# An antibody Fv against a dinitrogenase iron-molybdenum cofactor biosynthesis protein

The target is a dinitrogenase iron-molybdenum cofactor biosynthesis protein from Methanobacteriaceae, or possibly one domain of it. All structures and outcomes here are computed, and none is measured.

Target: MRVAVAVSDDEKFTEHFGRAQKFLIYEFDGDKVELIDRRESKKVPGEKHQWSKSLNIVEDSDVVICHQIGMTAKPGLKSEGKKVVEDEGPVEEVLNRFVEHEKFLRKPLNF

Starting design: VH: QVQLQQPGAELVKPGASVKLSCKASGYDFTDVVFHWVKQRPGHGLEWIGEIGLEKGNTNYNEKIQKKATLTADKSSSTAFMQLSSLTSEDSAVYYCARSTPPQTLNVWGAGTTVTVSS VL: DILLTQSPAILSVSPGERVSFSCRASQSVSTSLHWYQQRTNGSPRLLIKYASILQSGIPSRFSGSGSGTDFTLSINSVESEDIANYYCQQTRRRQLTFGSGTKLEIK

Predicted structure:
Amino acid sequence: MRVAVAVSDDEKFTEHFGRAQKFLIYEFDGDKVELIDRRESKKVPGEKHQWSKSLNIVEDSDVVICHQIGMTAKPGLKSEGKKVVEDEGPVEEVLNRFVEHEKFLRKPLNF
Amino acid sequence: QVQLQQPGAELVKPGASVKLSCKASGYDFTDVVFHWVKQRPGHGLEWIGEIGLEKGNTNYNEKIQKKATLTADKSSSTAFMQLSSLTSEDSAVYYCARSTPPQTLNVWGAGTTVTVSS
Amino acid sequence: DILLTQSPAILSVSPGERVSFSCRASQSVSTSLHWYQQRTNGSPRLLIKYASILQSGIPSRFSGSGSGTDFTLSINSVESEDIANYYCQQTRRRQLTFGSGTKLEIK
């Protein structure tokens, strides 16, 4: 499973999907995540509708983690079969919460 | 806007079982986890457990005697909690709440008041 | 399992005073500590997530601080509508726990 994280310019915190200049790409094996790529969108400040640049960056990802996502971009990602996670904070803590939650959701029923 | 609908009250006899419902409206359920919280009169909040809507995976509070069985119906957007072998100590308000990642409880139902009386 | 200890059990203050609620964790929860308000006969309401992030629709007189084991919820100038029970809750571990609560009363 490939996981894209929209991050602040210093890569320390999650960022708004449409505004993020940087994305960290992780591979999730069901137990842990490993950083496999860093991507830059080179958005122009003040221009509208630049969230499509973010869509292109995450095209090969199954999951998108961001601080916040707009009403247009979120349905767009979901229509492409992507999972959208809105979470705020330090990237390491956000990823740990993602991993714990995914392990819970994927746990087989024991009956 | 997301809302959780719970019945207001249930009156039951000791030793019986009751099945509480929590119907969600106004959202997409694929990532949603329902939580159940007990509050006895004059007491604080006690987390009972959680259930993922998609697969029905559960996680229960390990510190309390298991009285609850959580189930969910994806097609009706409804979570259920069955309480068994009821005693007067099970008289409480039972809230459902939902989270999406992360695990904060950002939407709450109005609660169901369960009264166990002989 | 992570125990959350709230103190005091009851805070009695006059309108307009600043008040602080304490929550202490038995082990570090980093910033995965959240605050809820519950008015009499009402459902809990999320006020602050991740120690300090004020939720939309919550008055700016509410604030939160802390990390690790010691956390504080503050009301800058208490209003009568703030009469409620206040609970902390941790999500650092999936075995979620609530604090015992602090009741706010107005003199």

Binder residues carry H: or L: for the heavy or light chain, and unprefixed residues are the target's. Numbering runs sequentially along each chain and follows no antibody scheme.

The starting Fv sits across the target's C-terminal helix and a neighbouring strand. From CDR-H1, H:D28 and H:D31 form salt bridges with K78 and K83, while H:V33 lies against H101 and F104. H:E50, H:N57 and L:R94 also surround F104, with H:N57 hydrogen bonding to the backbone of F104 and K107. In CDR-H3, H:P101 meets V85 and H101, and H:P102 meets D87. The light chain adds hydrogen bonds from L:T31 to E93 and from L:Y50 to R97, and rests L:I53 on E88.

## Candidate 1: H:K55R

H:K55R is expected to strengthen the complex with the target. The lysine in CDR-H2 only grazes the end of the helix and the loop beyond it. Arginine lies against R106 and hydrogen bonds to the backbone of L105, R106 and K107, probably because its guanidinium can reach several carbonyls at once. This becomes the running best.

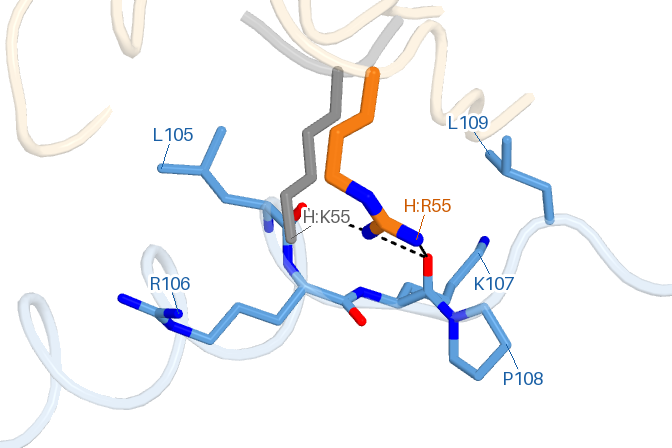
H:K55R beside target residues L105 to L109, with the old side chain gray, the new one orange and the target blue. Here and below, any dashes link polar atoms that lie close in one sampled model; only those that persist from model to model count as bonds in the text.

## Candidate 2: H:T58V

All told, the H:T58V variant is predicted to bind about as well as the running best. The backbone hydrogen bond from H:T58 to K107 goes, and valine just brushes F104, so that bond seems to count for little. Threonine stays.

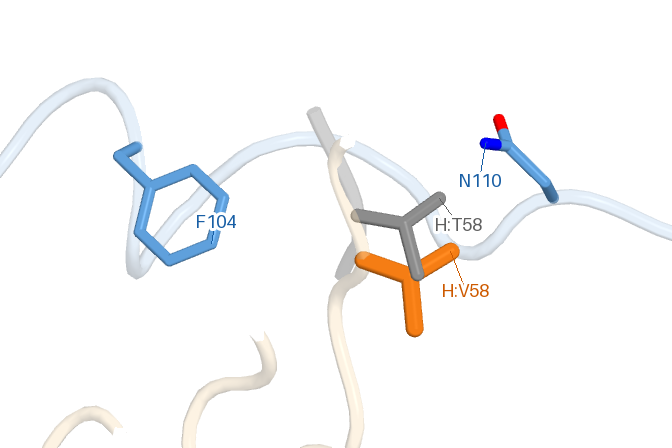
H:T58V with target residues F104 and N110.

## Candidate 3: L:R94K

Given L:R94K, the variant is expected to fall far short of the running best in binding. This CDR-L3 arginine rests on F104, and with lysine the Fv can no longer be placed reliably. Since the charge is conserved, the likely loss is the flat guanidinium, which suits an aromatic ring.

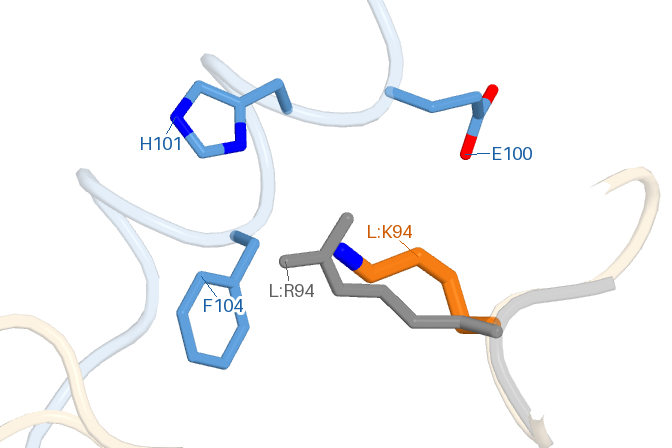
L:R94K with target residues E100, H101 and F104.

## Candidate 4: H:N57K/L:R94L

H:N57K/L:R94L is expected to weaken the complex greatly. Both original residues touch F104, and H:N57 also contacts L109 and hydrogen bonds to the K107 backbone. The variant has no dependable binding geometry. Losing L:R94 could be explanation enough, so the effect of H:N57K remains unknown.

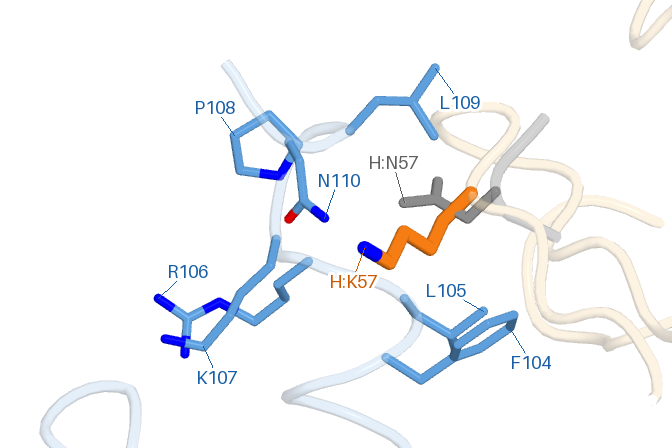
H:N57K with target residues F104 to N110.

## Candidate 5: H:D31Q/H:T58I

Overall, H:D31Q/H:T58I leaves predicted binding about the same. Glutamine stays against K83 and gives up the salt bridge, but it also removes a negative charge near E102, and its backbone hydrogen bonds to H101. Isoleucine loses the backbone bond to K107. Elsewhere, H:Q103 gains a bond to the R97 backbone as L:T31 loses its bond to E93. These changes may cancel, and neither mutation is kept.

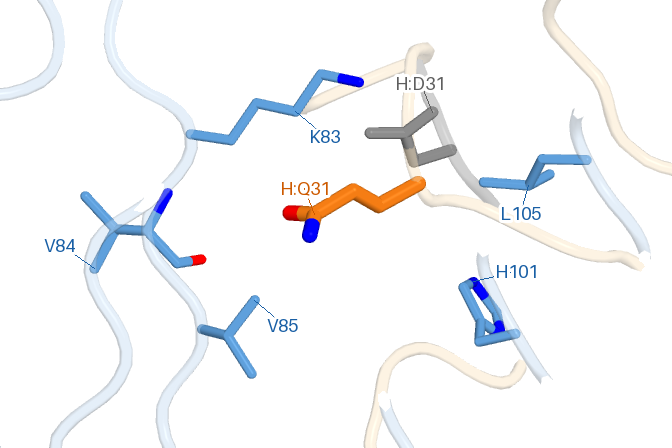
H:D31Q with target residues K83, V85, H101 and L105.

## Candidate 6: L:I53K

With L:I53K, the variant is expected to roughly equal the running best in binding. Packing against E88 becomes a salt bridge, and L:R94 gains a hydrogen bond to H101, but the bonds from H:R55 to K107 and L:T31 to E93 disappear. Surface ion pairs often barely repay their desolvation, which may apply here. Isoleucine stays.

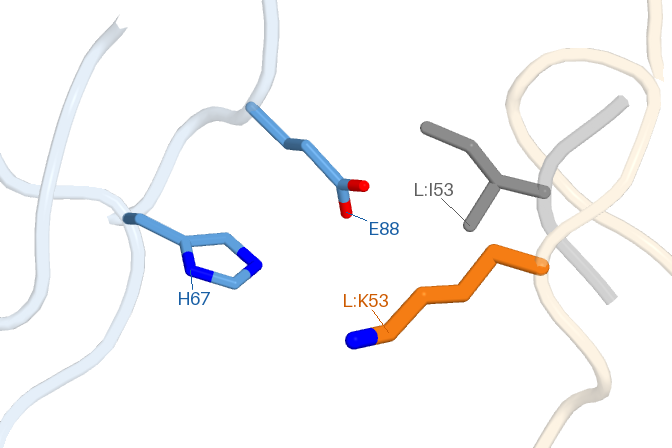
L:I53K with target residues H67 and E88.

## Candidate 7: L:R93L

L:R93L is expected to leave the strength of the complex essentially unchanged. Although the position adjoins L:R94, neither arginine nor leucine makes lasting contact with the target. The mutation is not kept.

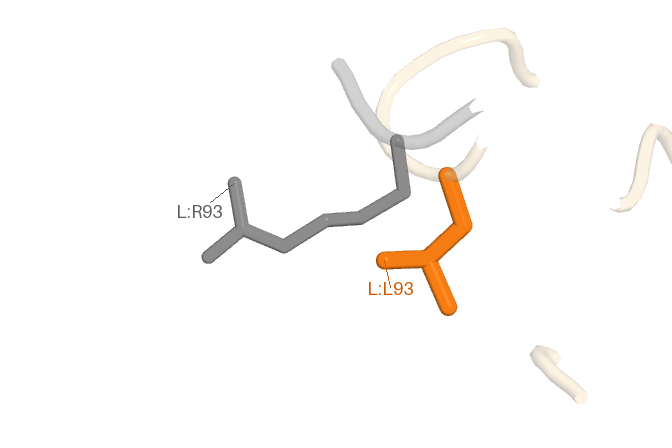
L:R93L, with no target residue near enough to draw.

## Candidate 8: H:R55K/H:N59T

All told, the H:R55K/H:N59T variant is predicted to bind much more weakly. It gives up the arginine that grips the backbone from L105 to K107 and alters a residue at the edge of F104, and no convincing complex emerges. The reversion probably contributes, as candidate 1 suggests, but H:N59T may add to the damage.

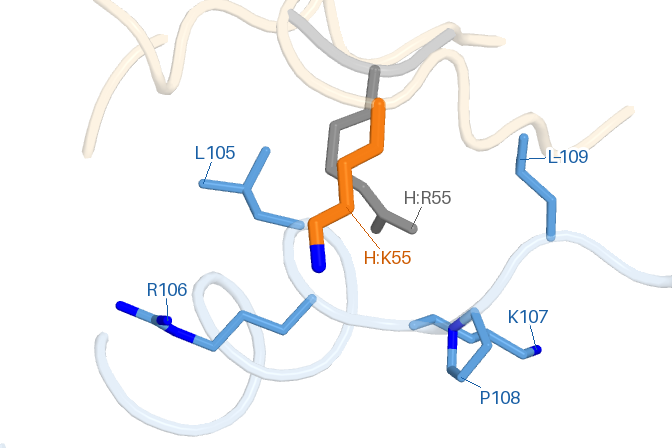
H:R55K with target residues L105 to L109.

## Candidate 9: H:D31L/H:T58Y/L:R94E

Given H:D31L/H:T58Y/L:R94E, binding is expected to fall far below that of the running best. The original residues supply a salt bridge to K83, a backbone bond to K107 and contact with F104, whereas the variant's placement is too uncertain to read. L:R94E is a plausible culprit, since it removes that arginine again and would put an acid near E100, but it is not tested alone.

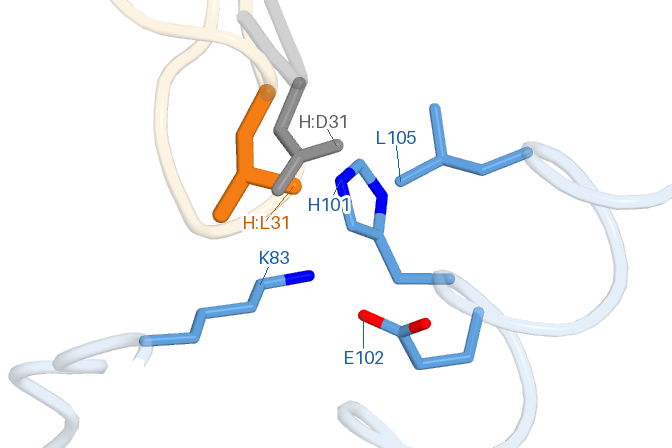
H:D31L, overlaid on the earlier design's pose, with target residues K83, H101, E102 and L105.

## Candidate 10: H:E54Y/H:T100G/H:Q103L

H:E54Y/H:T100G/H:Q103L is expected to strengthen the complex greatly. Where glutamate has no stable contact, H:Y54 lays its ring against L105 and R106 and hydrogen bonds to R106. H:G100 and H:L103 hardly engage the target, but H:P101 now reaches F98, perhaps because glycine lets CDR-H3 settle. H:D31 gains a salt bridge to R106, while H:R55 loses its bonds to L105 and K107, and H:T58 its bond to K107. The credit cannot be divided, and all three mutations enter the running best.

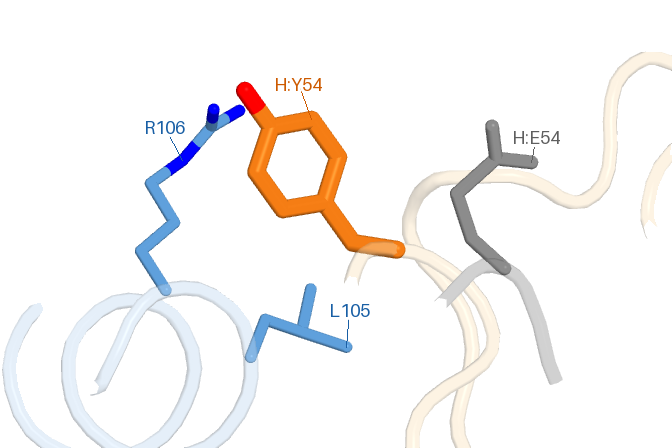
H:E54Y with target residues L105 and R106.

## Candidate 11: H:T58S/L:Y50S

Taken together, H:T58S/L:Y50S makes predicted binding much weaker. H:T58 now only skims F104, whereas L:Y50 lies against R97, and the variant finds no reliable seat on the target. Because valine is tolerated in place of H:T58, loss of the tyrosine ring is the likelier cause.

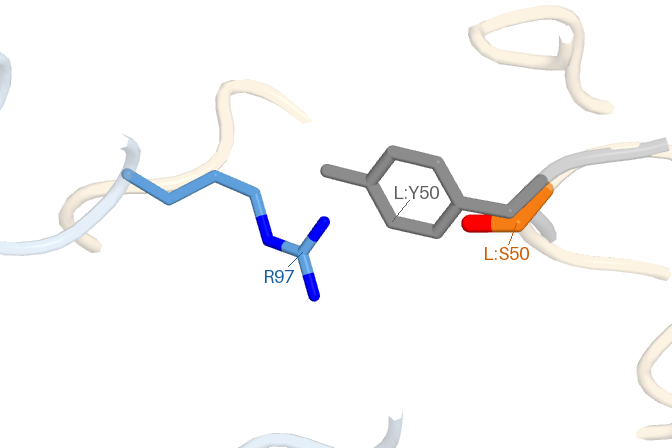
L:Y50S, overlaid on the earlier design's pose, with target residue R97.

## Candidate 12: H:L53I/H:G100L/H:P102Y

With H:L53I/H:G100L/H:P102Y, the variant is expected to fall short of the running best in binding. H:Y102 trades the proline's contact with D87 for V85, R97, F98 and H101, while H:I53 and H:L100 make no lasting contact. H:R55 recovers its backbone bonds, but H:D31 loses its links to H101 and R106, and H:Y54 leaves L105. A bulkier CDR-H3 may be displacing the other loops.

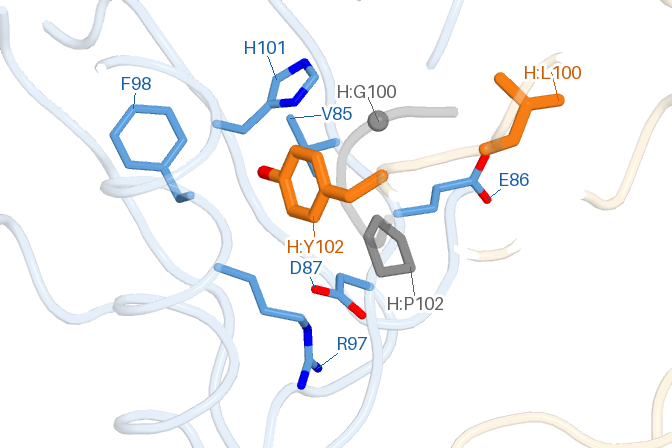
H:P102Y and H:G100L with target residues V85, D87, R97, F98 and H101.

## Candidate 13: H:P101H

H:P101H is expected to weaken the complex. Proline fits against the target's V85, F98 and H101, whereas histidine exchanges F98 for R97. L:S30 gains a hydrogen bond to E93, but H:D31 loses its packing with K83 and its backbone bond to H101. This largely nonpolar patch seems to prefer the compact proline ring.

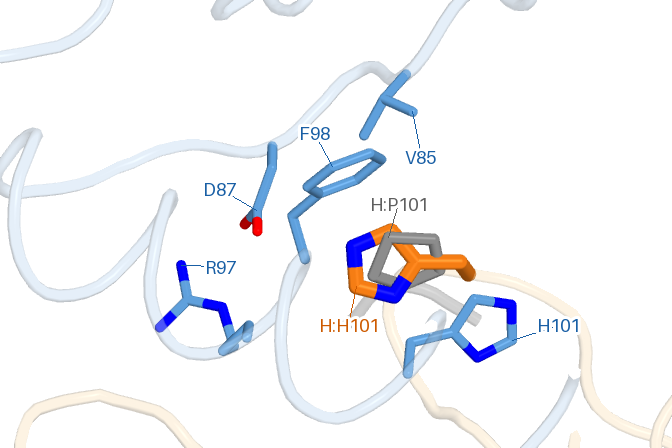
H:P101H with target residues V85, D87, R97, F98 and H101.

## Candidate 14: H:D31G/H:G100Y/L:I53V

All told, the H:D31G/H:G100Y/L:I53V variant is predicted to bind far more weakly. H:G31 keeps the backbone bond to H101 but forfeits the aspartate's packing and its salt bridges to K83 and R106. H:Y100 reaches V85 while H:P101 loses V85 and F98, which suggests crowding. L:V53 still meets E88, so suspicion falls on the two heavy-chain mutations.

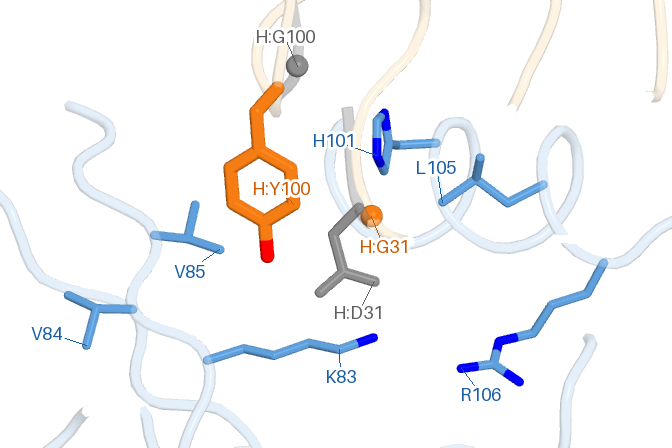
H:D31G and H:G100Y with target residues K83, V85, H101, L105 and R106.

## Candidate 15: H:Y27G

Given H:Y27G, the variant is expected to roughly match the running best in binding. The tyrosine only grazes K78, so there is little direct contact to lose. H:P101 also slips off F98 with no evident penalty, which argues against blaming that contact alone for candidate 13. Tyrosine stays.

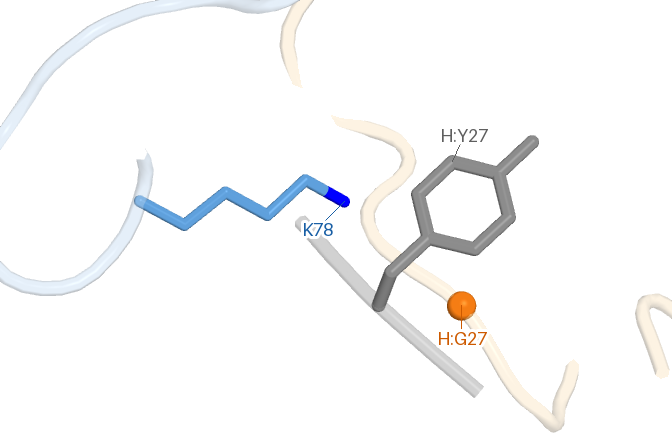
H:Y27G with target residue K78.

## Candidate 16: H:R55T

H:R55T is expected to weaken the complex sharply. Arginine bonds to the R106 backbone and lies along R106 and P108, while the shorter threonine reaches only L105. H:Y54 also loses its hold on L105 and R106, so the arginine appears to help seat its neighbour.

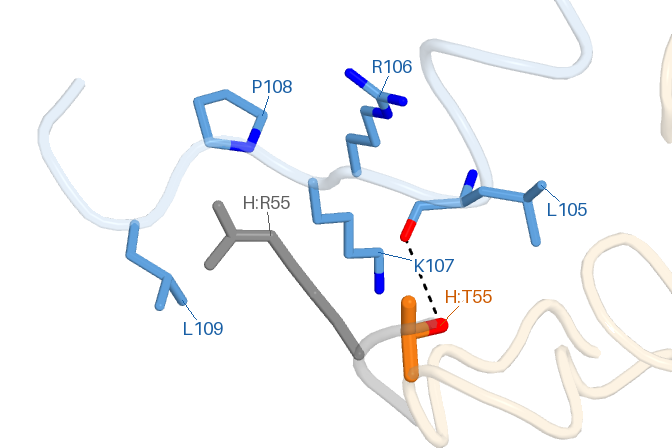
H:R55T with target residues L105 to L109.

## Candidate 17: H:V32Y/H:L53P

Overall, the H:V32Y/H:L53P variant is predicted to bind more strongly. Both positions make only glancing contact before and after, so the effect is probably indirect, through loop shape. H:T30 now packs against K107 and hydrogen bonds to it. H:D31 switches a salt bridge from R106 to K107 and escapes the like charge of E102, although H:Y54 leaves L105. Both mutations join the running best.

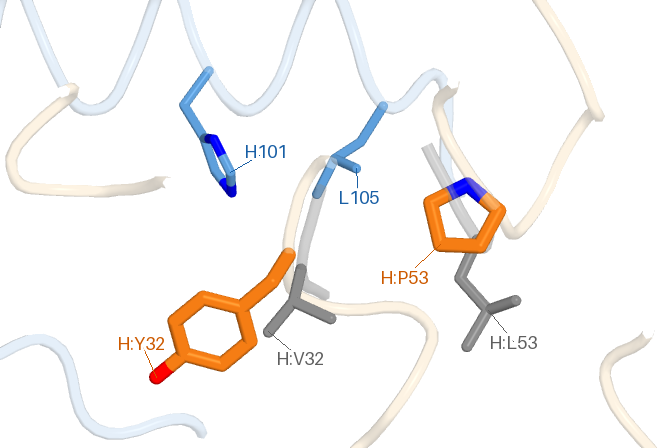
H:V32Y and H:L53P with target residues H101 and L105.

## Candidate 18: H:P53Y

With H:P53Y, the variant is expected to trail the running best in binding. Tyrosine, like proline, only brushes L105. However, H:T30 lets go of K107 and H:D31 returns to R106, and renewed packing of H:Y54 on L105 and R106 apparently does not compensate. Proline may therefore support the loop arrangement that engages K107.

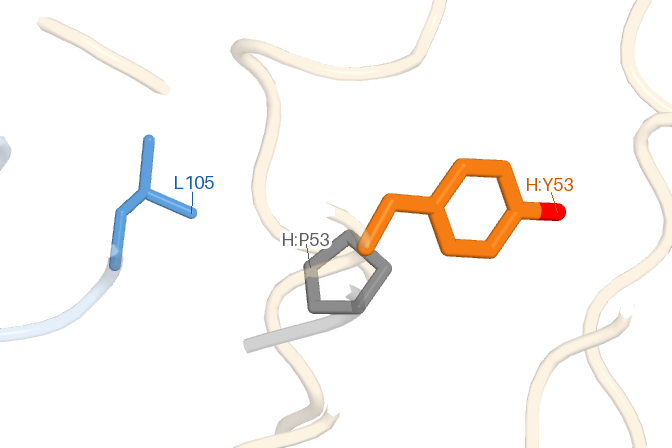
H:P53Y with target residue L105.

## The final design

The best design is candidate 17, which carries H:V32Y/H:L53P/H:E54Y/H:K55R/H:T100G/H:Q103L with the light chain unchanged. It is predicted to bind far more strongly than the start, and its interface is modelled with confidence.

Final design: VH: QVQLQQPGAELVKPGASVKLSCKASGYDFTDYVFHWVKQRPGHGLEWIGEIGPYRGNTNYNEKIQKKATLTADKSSSTAFMQLSSLTSEDSAVYYCARSGPPLTLNVWGAGTTVTVSS VL: DILLTQSPAILSVSPGERVSFSCRASQSVSTSLHWYQQRTNGSPRLLIKYASILQSGIPSRFSGSGSGTDFTLSINSVESEDIANYYCQQTRRRQLTFGSGTKLEIK

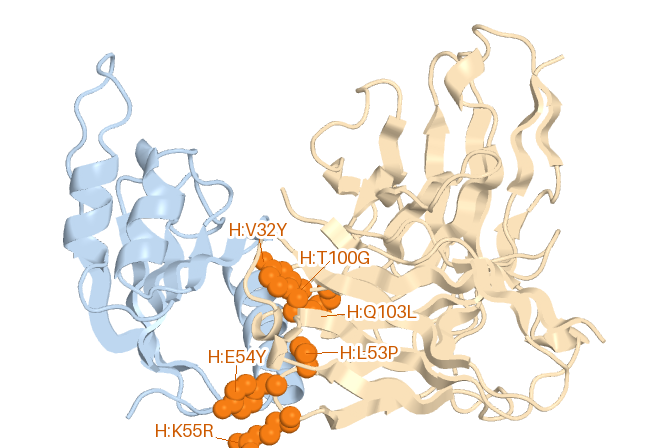
The whole final complex, with the target pale blue, the binder pale orange and the side chains that differ from the start as orange spheres.

## What this target wants

Along the target's loop from R106 to P108, the predictions favor a long hydrogen-bond donor, H:R55, beside an aromatic ring, H:Y54. H:P53 seems to help indirectly, letting H:T30 and H:D31 engage K107. The acid of H:D31 suits K83 and K107, although glutamine is tolerated in an earlier double mutant.

Between helix and strand, they favor a compact CDR-H3, with H:G100 bonding through its backbone to H101, H:P101 against V85, R97, F98 and H101, and H:P102 on D87. On the helix itself, they favor keeping L:R94, which covers F104 and pairs with E100 in the final design, and probably the ring of L:Y50 against R97. H:V33 and H:E50 also flank F104 but are never varied.

The predictions argue against swapping H:R55 or L:R94 even for lysine, and against adding bulk from H:G100 to H:P102. Single mutations tried at H:Y27, H:T58, L:I53 and L:R93 bring no predicted gain, even when one creates a salt bridge.